Student: The target is the endolytic transglycosylase MltG from a Spirochaetales bacterium: MELTLSDVVIIASMIQRETNNPEQMPLIAQVIYNRLKDGMPLGIDATTRYGLKAWDRPLTTEDFNADYPYDTRRRRGLPPSGIGAPTLEALTAAFNPVYHDYFYYLHDKSGALHMGRTYDEHKENIANFLN

The starting antibody Fv, with heavy (HC) and light (LC) chains each numbered sequentially, is: VH: QVQLVQSGAEVKKPGSSVKVSCKASGGSLKDYVTSWVRQAPGQGLEWMGRINPLTGRTNYAQKFQGRVTITADESTSTAYMELSSLRSEDTAVYYCASRKVRIRQTPNMNDIWGQGTMVTVSS VL: DIQMTQSPSSLSASVGDRVTITCRASQGVDYYLAWYQQKPGKAPKLLIYDANRLQTGVPSRFSGSGSGTDFTFTISSLQPEDIATYYCQQYEHQIYTFGGGTKVEIK

A model of the two together, with the target as the first chain:
Amino acid sequence: MELTLSDVVIIASMIQRETNNPEQMPLIAQVIYNRLKDGMPLGIDATTRYGLKAWDRPLTTEDFNADYPYDTRRRRGLPPSGIGAPTLEALTAAFNPVYHDYFYYLHDKSGALHMGRTYDEHKENIANFLN
Amino acid sequence: QVQLVQSGAEVKKPGSSVKVSCKASGGSLKDYVTSWVRQAPGQGLEWMGRINPLTGRTNYAQKFQGRVTITADESTSTAYMELSSLRSEDTAVYYCASRKVRIRQTPNMNDIWGQGTMVTVSS
Amino acid sequence: DIQMTQSPSSLSASVGDRVTITCRASQGVDYYLAWYQQKPGKAPKLLIYDANRLQTGVPSRFSGSGSGTDFTFTISSLQPEDIATYYCQQYEHQIYTFGGGTKVEIK
């Protein structure tokens, strides 16, 4: 998989929106890479919010039904541009992910990261950590 | 333009194994996730499994777990499906089907199918 | 594995009719559902992907809708060349599943 510098910056901007915890950033970077390599949608709501400028309201069914270039649930691949200014830590993580086979993640109420290799593992994490 | 060309028809005895090949022509499979799908005569499509050639990761339908092995050879741009312990109900046309993995958004899904390989299992 | 229940299993309609086929998933598959057309002796041909996106080169009389568990495929005006068997396929995660198929015939 060939990435340009622009692609890595886009990835870093998404990592930054997914977590402020630098220790989690290389793990989330690898999830993004795993999904890209597999052709899975990235499913990062922050990209949709950026495209709609909808940071301060809930996304609606109408928002998800529209075919926006930034909607990573509806469109496979990277959004057309970065979705914010990443920190150095997010950029570093995008260049230096931590190898793993996880495709799913969630944050619990404490902000701890829980990852899954399969959707069934992800469902277990939802049940165990997201009441 | 990439095309998938499969190996020829096979006749097999019960209890044996078959290995069907699927070669990319005019390109490479390294950017494609490749599935194997079969169709018994007069029946519907049945998804068997897939392989990601970049990672080597495979995933199999529960029905075929333990009997199917999907592999890929990057140097020859060829995917393989091997089905063991053949029974008469394994008689089917076997297709490979590939979807291109892209990091850029595109207005289509590059969904490419091989021509199919008839495997007949008879005593 | 996610089960896909496709209905009806067959239908007959006249040229020009609106044809509707449905698929129901045993658990949510978000938008990750395709519709395929297959004619006898041929490999399936992708018509619709990601629930409602028309594949390049496919006539606009074909459409798809739905998300989650309930999906609909529509031919707005059936043509003679649309005689085929149609299949839905879910691919939300790494295990894909086809529906049982719908054979479409002309009256």

All structures and binding changes here are predicted by computer, not measured in the lab.

Would the binder bind better or worse after LC Y31W?

Tutor: Better, by prediction. The tyrosine rests against target R74 alone, while tryptophan also reaches target F64 and R73. Its broader ring probably buries enough surface to outweigh a lost salt bridge between LC D30 and target R73. This mutant becomes the current lead.

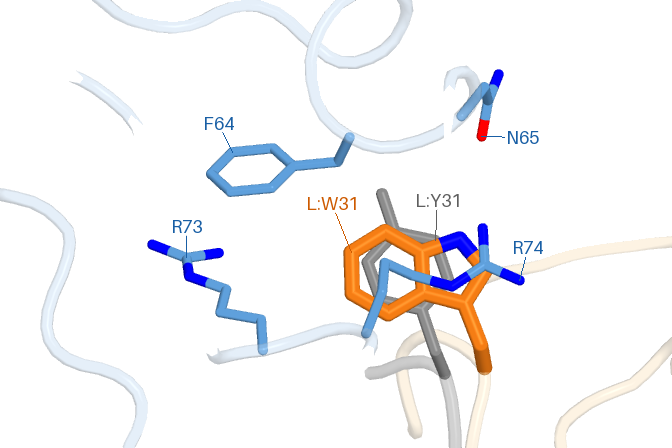
LC Y31W beside target F64, R73 and R74, with the old side chain gray, the new one orange and target residues blue. Each close-up shows one of several predicted models, with close polar atoms joined by dashes; the text counts only contacts that most of the models share.

Student: Relative to the current lead, is HC Q105L a tighter or a looser binder?

Tutor: Much looser, the predictions say. Glutamine hydrogen-bonds to target R75 and the backbone of target P69 and L78. Leucine's side chain cannot make those bonds, a likely cause, though the mutant has no reliable modelled placement to inspect.

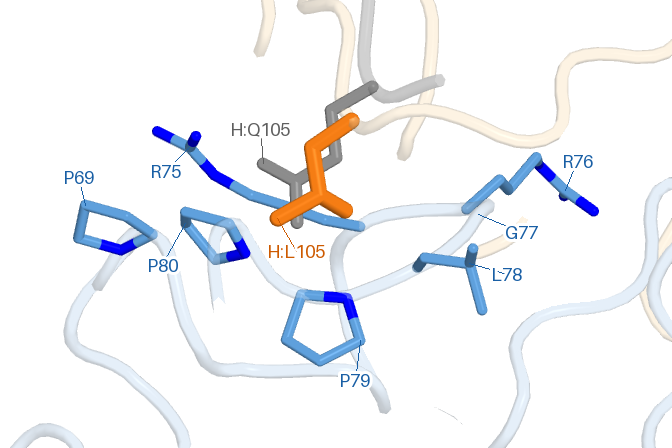
HC Q105L with target P69, R75 and L78.

Student: Would HC R57Y bind any differently?

Tutor: Yes, it is expected to bind more weakly. Tyrosine keeps contact with target F103 but gives up arginine's salt bridge to target D101 and hydrogen bond to the target R117 backbone. HC N52 also loses its bond to target D38.

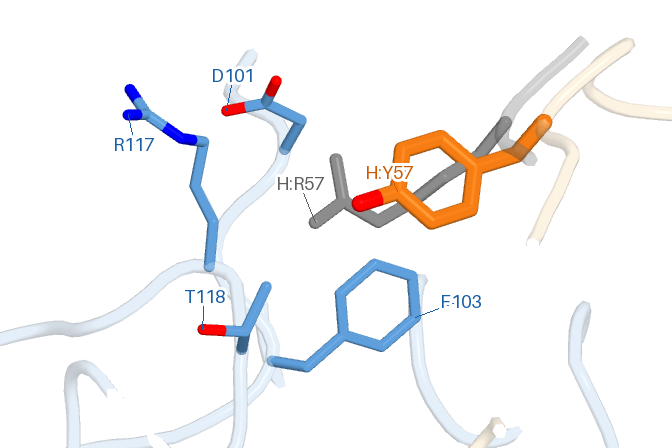
HC R57Y with target D101, F103 and R117.

Student: If we make HC R57L instead, do we lose affinity?

Tutor: No, predicted affinity is kept. Leucine lies against target D101 and F103. The same polar bonds disappear as with tyrosine, so their loss alone cannot explain that result; perhaps the smaller leucine fits more easily. The current lead keeps arginine.

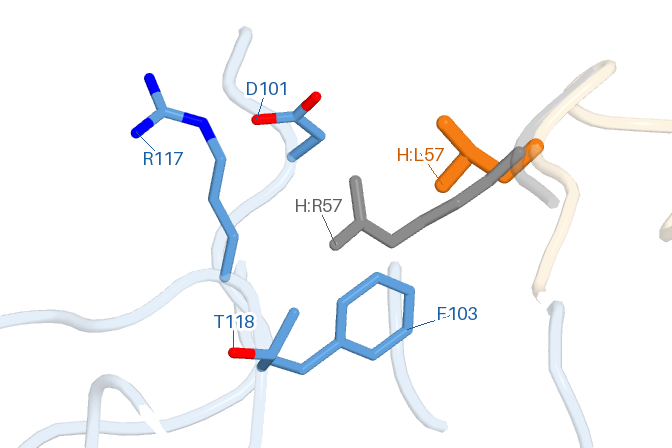
HC R57L with target D101, F103 and R117.

Student: Does LC D50Q with LC R53E do anything to binding?

Tutor: Yes, it greatly weakens modelled binding. LC D50 loses its salt bridge to target R76, with glutamine bonding to the target R74 backbone instead. At LC 53, a salt bridge to target D67 becomes a pairing of negative charges. Either edit could be responsible.

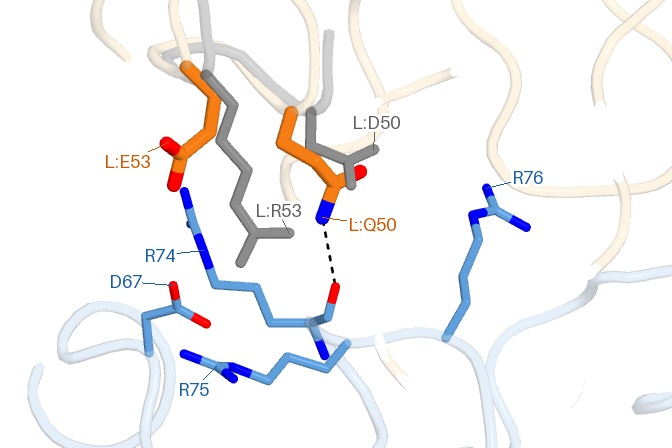
LC D50Q and LC R53E with target D67, R74 and R76.

Student: Give me a call on HC L54Y plus HC I103V: keep, cut, or indifferent?

Tutor: Keep; computed binding improves. At HC 54, leucine has no consistent contact, whereas tyrosine reaches target M1 and K37. At HC 103, valine trades packing against target L36 for L78, retaining target M1, L3 and the backbone hydrogen bond to L78. Both edits join the current lead, and their contributions cannot be separated.

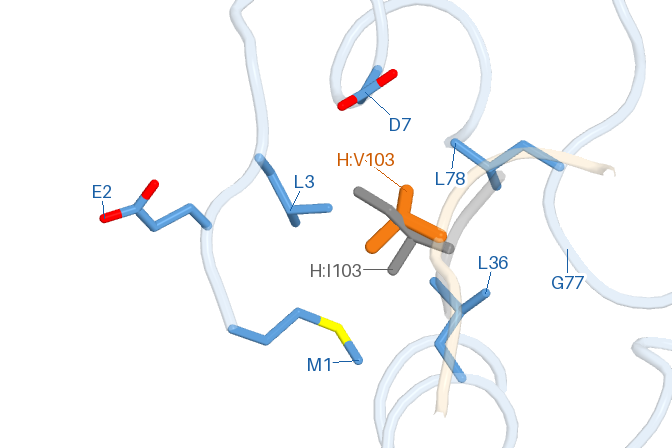
HC I103V with target M1, L3, L36 and L78.

Student: Is binding better or worse after HC V33I?

Tutor: Neither, it is predicted to be similar. Valine only grazes target D38, and isoleucine sits against it, but extra hydrocarbon beside a carboxylate probably offers little. Valine stays.

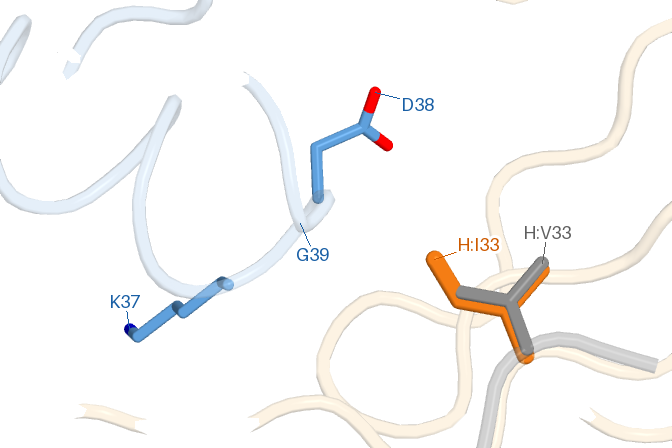
HC V33I with target K37, D38 and G39.

Student: Is LC R53E on its own tighter or looser than the current lead?

Tutor: Far looser, as modelled. Arginine's salt bridge to target D67 goes, and glutamate merely brushes target Y68. LC W31 also loses target F64. Although target R74 and R75 nearby might seem to invite an acid, pairing with D67 appears to matter more.

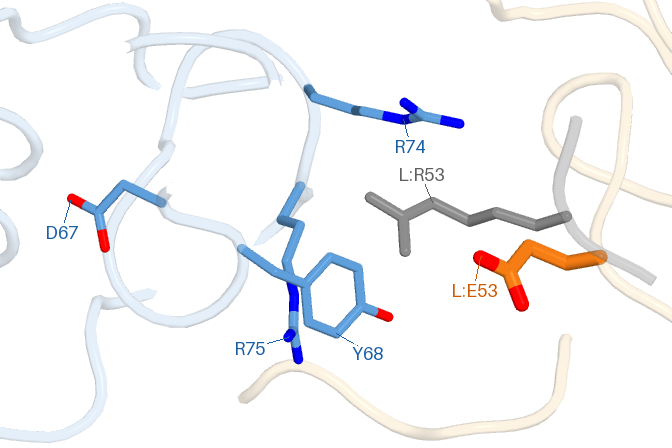
LC R53E with target D67, Y68, R74 and R75.

Student: Would HC Q105E change how well the binder holds the target?

Tutor: Yes, the predicted hold is weaker. Glutamate still lies against target R75 and now bonds to the target R76 backbone, but the bonds to the target P69 and L78 backbone vanish. Those probably need glutamine's amide as a hydrogen donor.

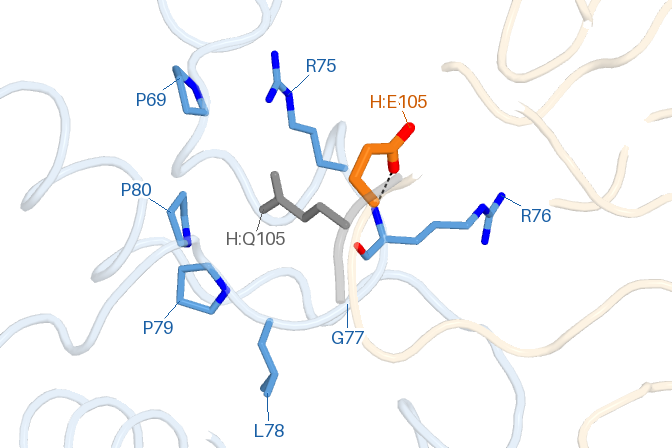
HC Q105E with target P69, R75, R76 and L78.

Student: Do we lose affinity with HC V103L and LC H93T?

Tutor: Yes, computed affinity falls sharply. Leucine keeps the backbone bond and touches target M1, L3 and L36, as the starting isoleucine does. Threonine loses histidine's hydrogen bond to target Y104 and its packing against target Y104 and Y119. The bridge from LC D50 to target R76 also breaks. LC H93T is the likelier cause, though it is not isolated.

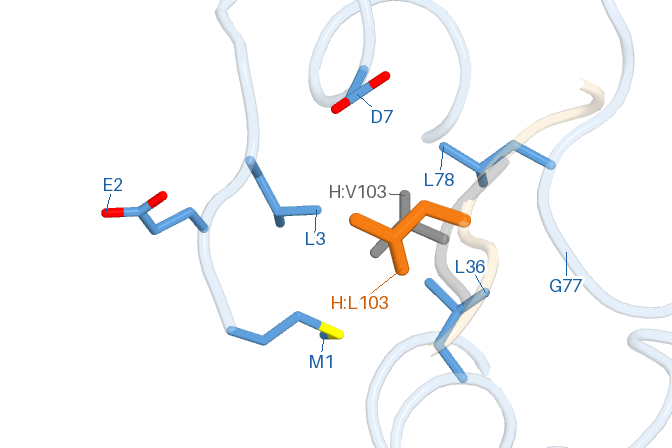
HC V103L with target M1, L3, L36 and L78.

Student: Does LC Y32L affect binding at all?

Tutor: Yes, it strengthens predicted binding and enters the current lead. Leucine keeps tyrosine's contact with target P41 and drops its hydrogen bond to the target R73 backbone. These contacts do not explain the gain.

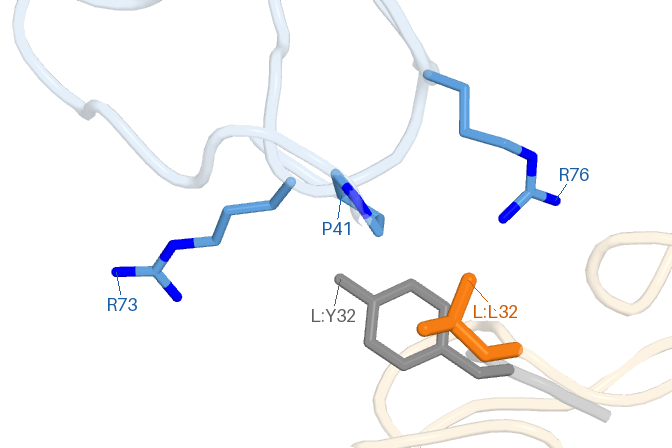
LC Y32L with target P41, R73 and R76.

Student: Keep, cut, or indifferent on LC Q27E with LC Y91F?

Tutor: Indifferent; modelled binding is flat. Before and after, LC 27 only skims target Y119 and K123, and LC 91 hardly meets target R76, so both seem peripheral. Neither edit is carried forward.

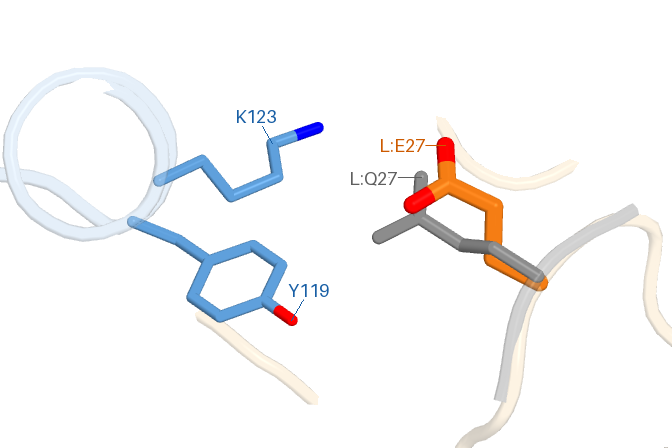
LC Q27E with target Y119 and K123.

Student: Would binding be better or worse after HC V103T and LC R53T?

Tutor: Far worse, according to the prediction. In the current lead, the valine nestles against target M1, L3 and L78, and the arginine pairs with target D67. The mutant's placement is too uncertain to read contacts from. Losing that salt bridge is a plausible cause, given LC R53E.

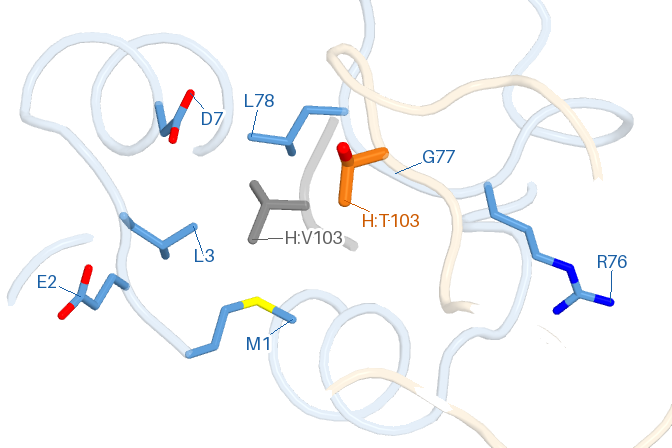
HC V103T with target M1, L3 and L78.

Student: Is the mutant with HC Y54L and LC L32W tighter or looser?

Tutor: Much looser, as computed. Leucine at HC 54 still touches target M1 and K37. Tryptophan extends beyond target P41 to R74 and R76, while LC D50 loses its bridge to target R76 and HC V103 its packing against target L3 and L78. The bulky ring may unsettle the interface, but the HC edit could contribute.

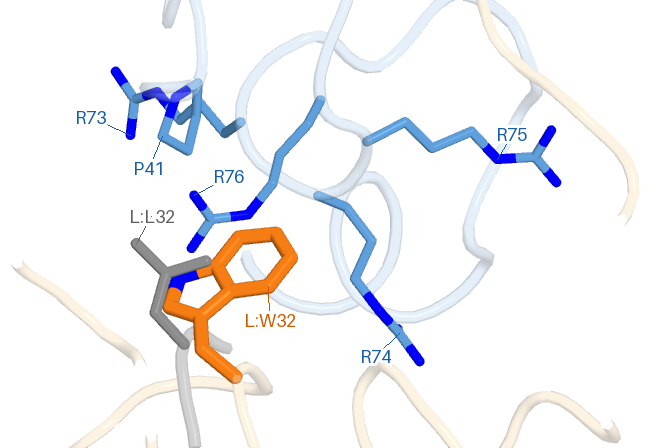
LC L32W with target P41, R74 and R76.

Student: Would HC Y54L with LC H93W bind any differently from the current lead?

Tutor: Yes, far more weakly, by prediction. Here leucine keeps target K37 but loses M1. Tryptophan scarcely reaches target Y104, forfeiting histidine's hydrogen bond and its contact with target Y119. It may be too large for the site, though neither edit is assessed alone.

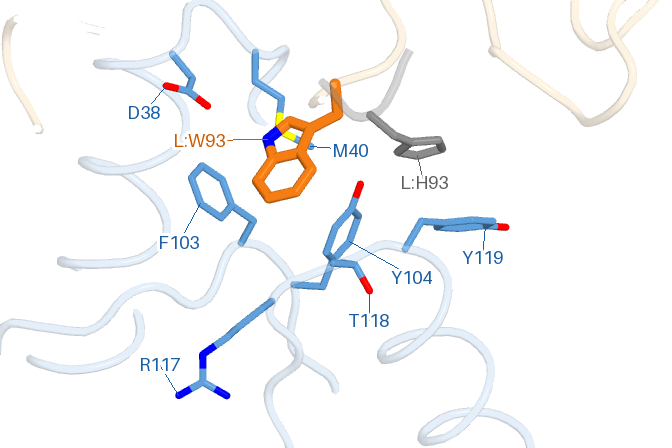
LC H93W with target Y104 and Y119.

Student: If we make HC R50I, do we lose affinity?

Tutor: Yes, expected affinity drops steeply. Arginine forms a salt bridge with target D38, while the short, uncharged isoleucine finds no lasting contact. HC Q105 and LC H93 lose contacts too, suggesting that this bridge helps seat the binder.

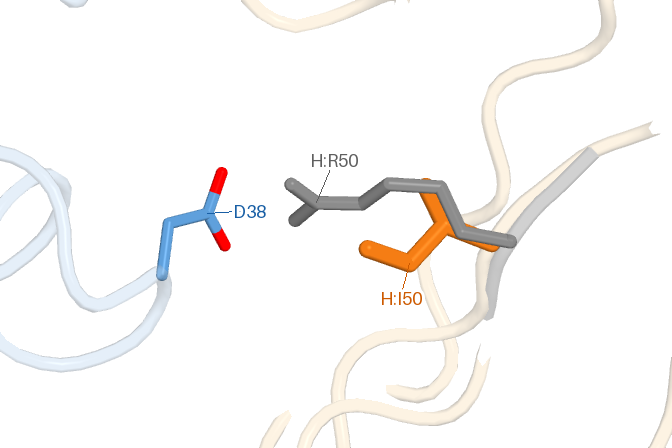
HC R50I with target D38.

Student: Does HC V103S do anything to binding?

Tutor: Not really, it is predicted to be neutral. Serine gives up packing against target M1, L3 and L78 but keeps the backbone bond to L78, which HC R104 now leans against. The backbone may matter more than the side chain here. Valine stays.

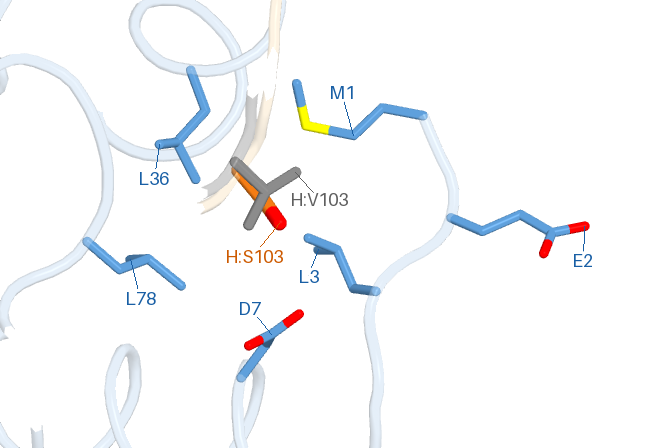
HC V103S with target M1, L3 and L78.

Student: Which design comes out best overall?

Tutor: The one carrying HC L54Y, HC I103V, LC Y31W and LC Y32L. It is predicted to bind far better than the start, with a confidently modelled interface: VH: QVQLVQSGAEVKKPGSSVKVSCKASGGSLKDYVTSWVRQAPGQGLEWMGRINPYTGRTNYAQKFQGRVTITADESTSTAYMELSSLRSEDTAVYYCASRKVRVRQTPNMNDIWGQGTMVTVSS VL: DIQMTQSPSSLSASVGDRVTITCRASQGVDWLLAWYQQKPGKAPKLLIYDANRLQTGVPSRFSGSGSGTDFTFTISSLQPEDIATYYCQQYEHQIYTFGGGTKVEIK

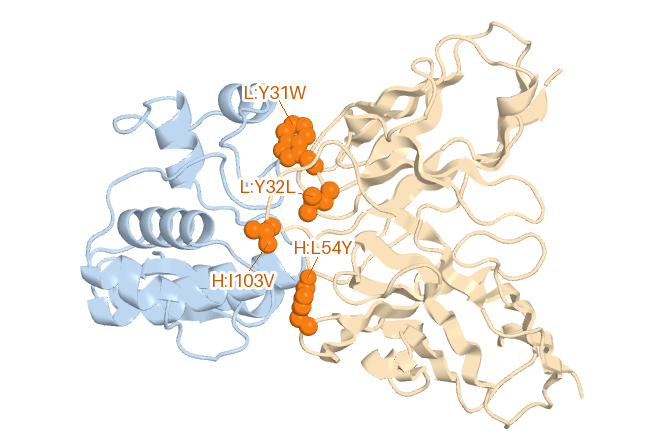
The whole final complex, with the target pale blue, the binder pale orange and side chains that differ from the start as orange spheres.

Student: What does this target want from a binder?

Tutor: The predictions favor matched charges, most clearly HC R50 against target D38 and LC R53 against target D67. LC D50 with target R76 probably helps too, while HC R104 bridges to target D7 but is never varied. They also favor glutamine at HC 105 to bond with the target backbone and, judging only from paired edits, histidine at LC 93 beside target Y104 and Y119.

Around these, they favor a broad ring at LC 31 against target F64 and R74, leucine at LC 32 against target P41, and possibly tyrosine at HC 54 against target M1 and K37. HC 103 accepts valine or serine, both keeping the backbone bond to target L78.

They argue against replacing HC R50 or LC R53, against leucine or glutamate at HC 105 and tyrosine at HC 57, and, less certainly, against tryptophan at LC 32 or LC 93.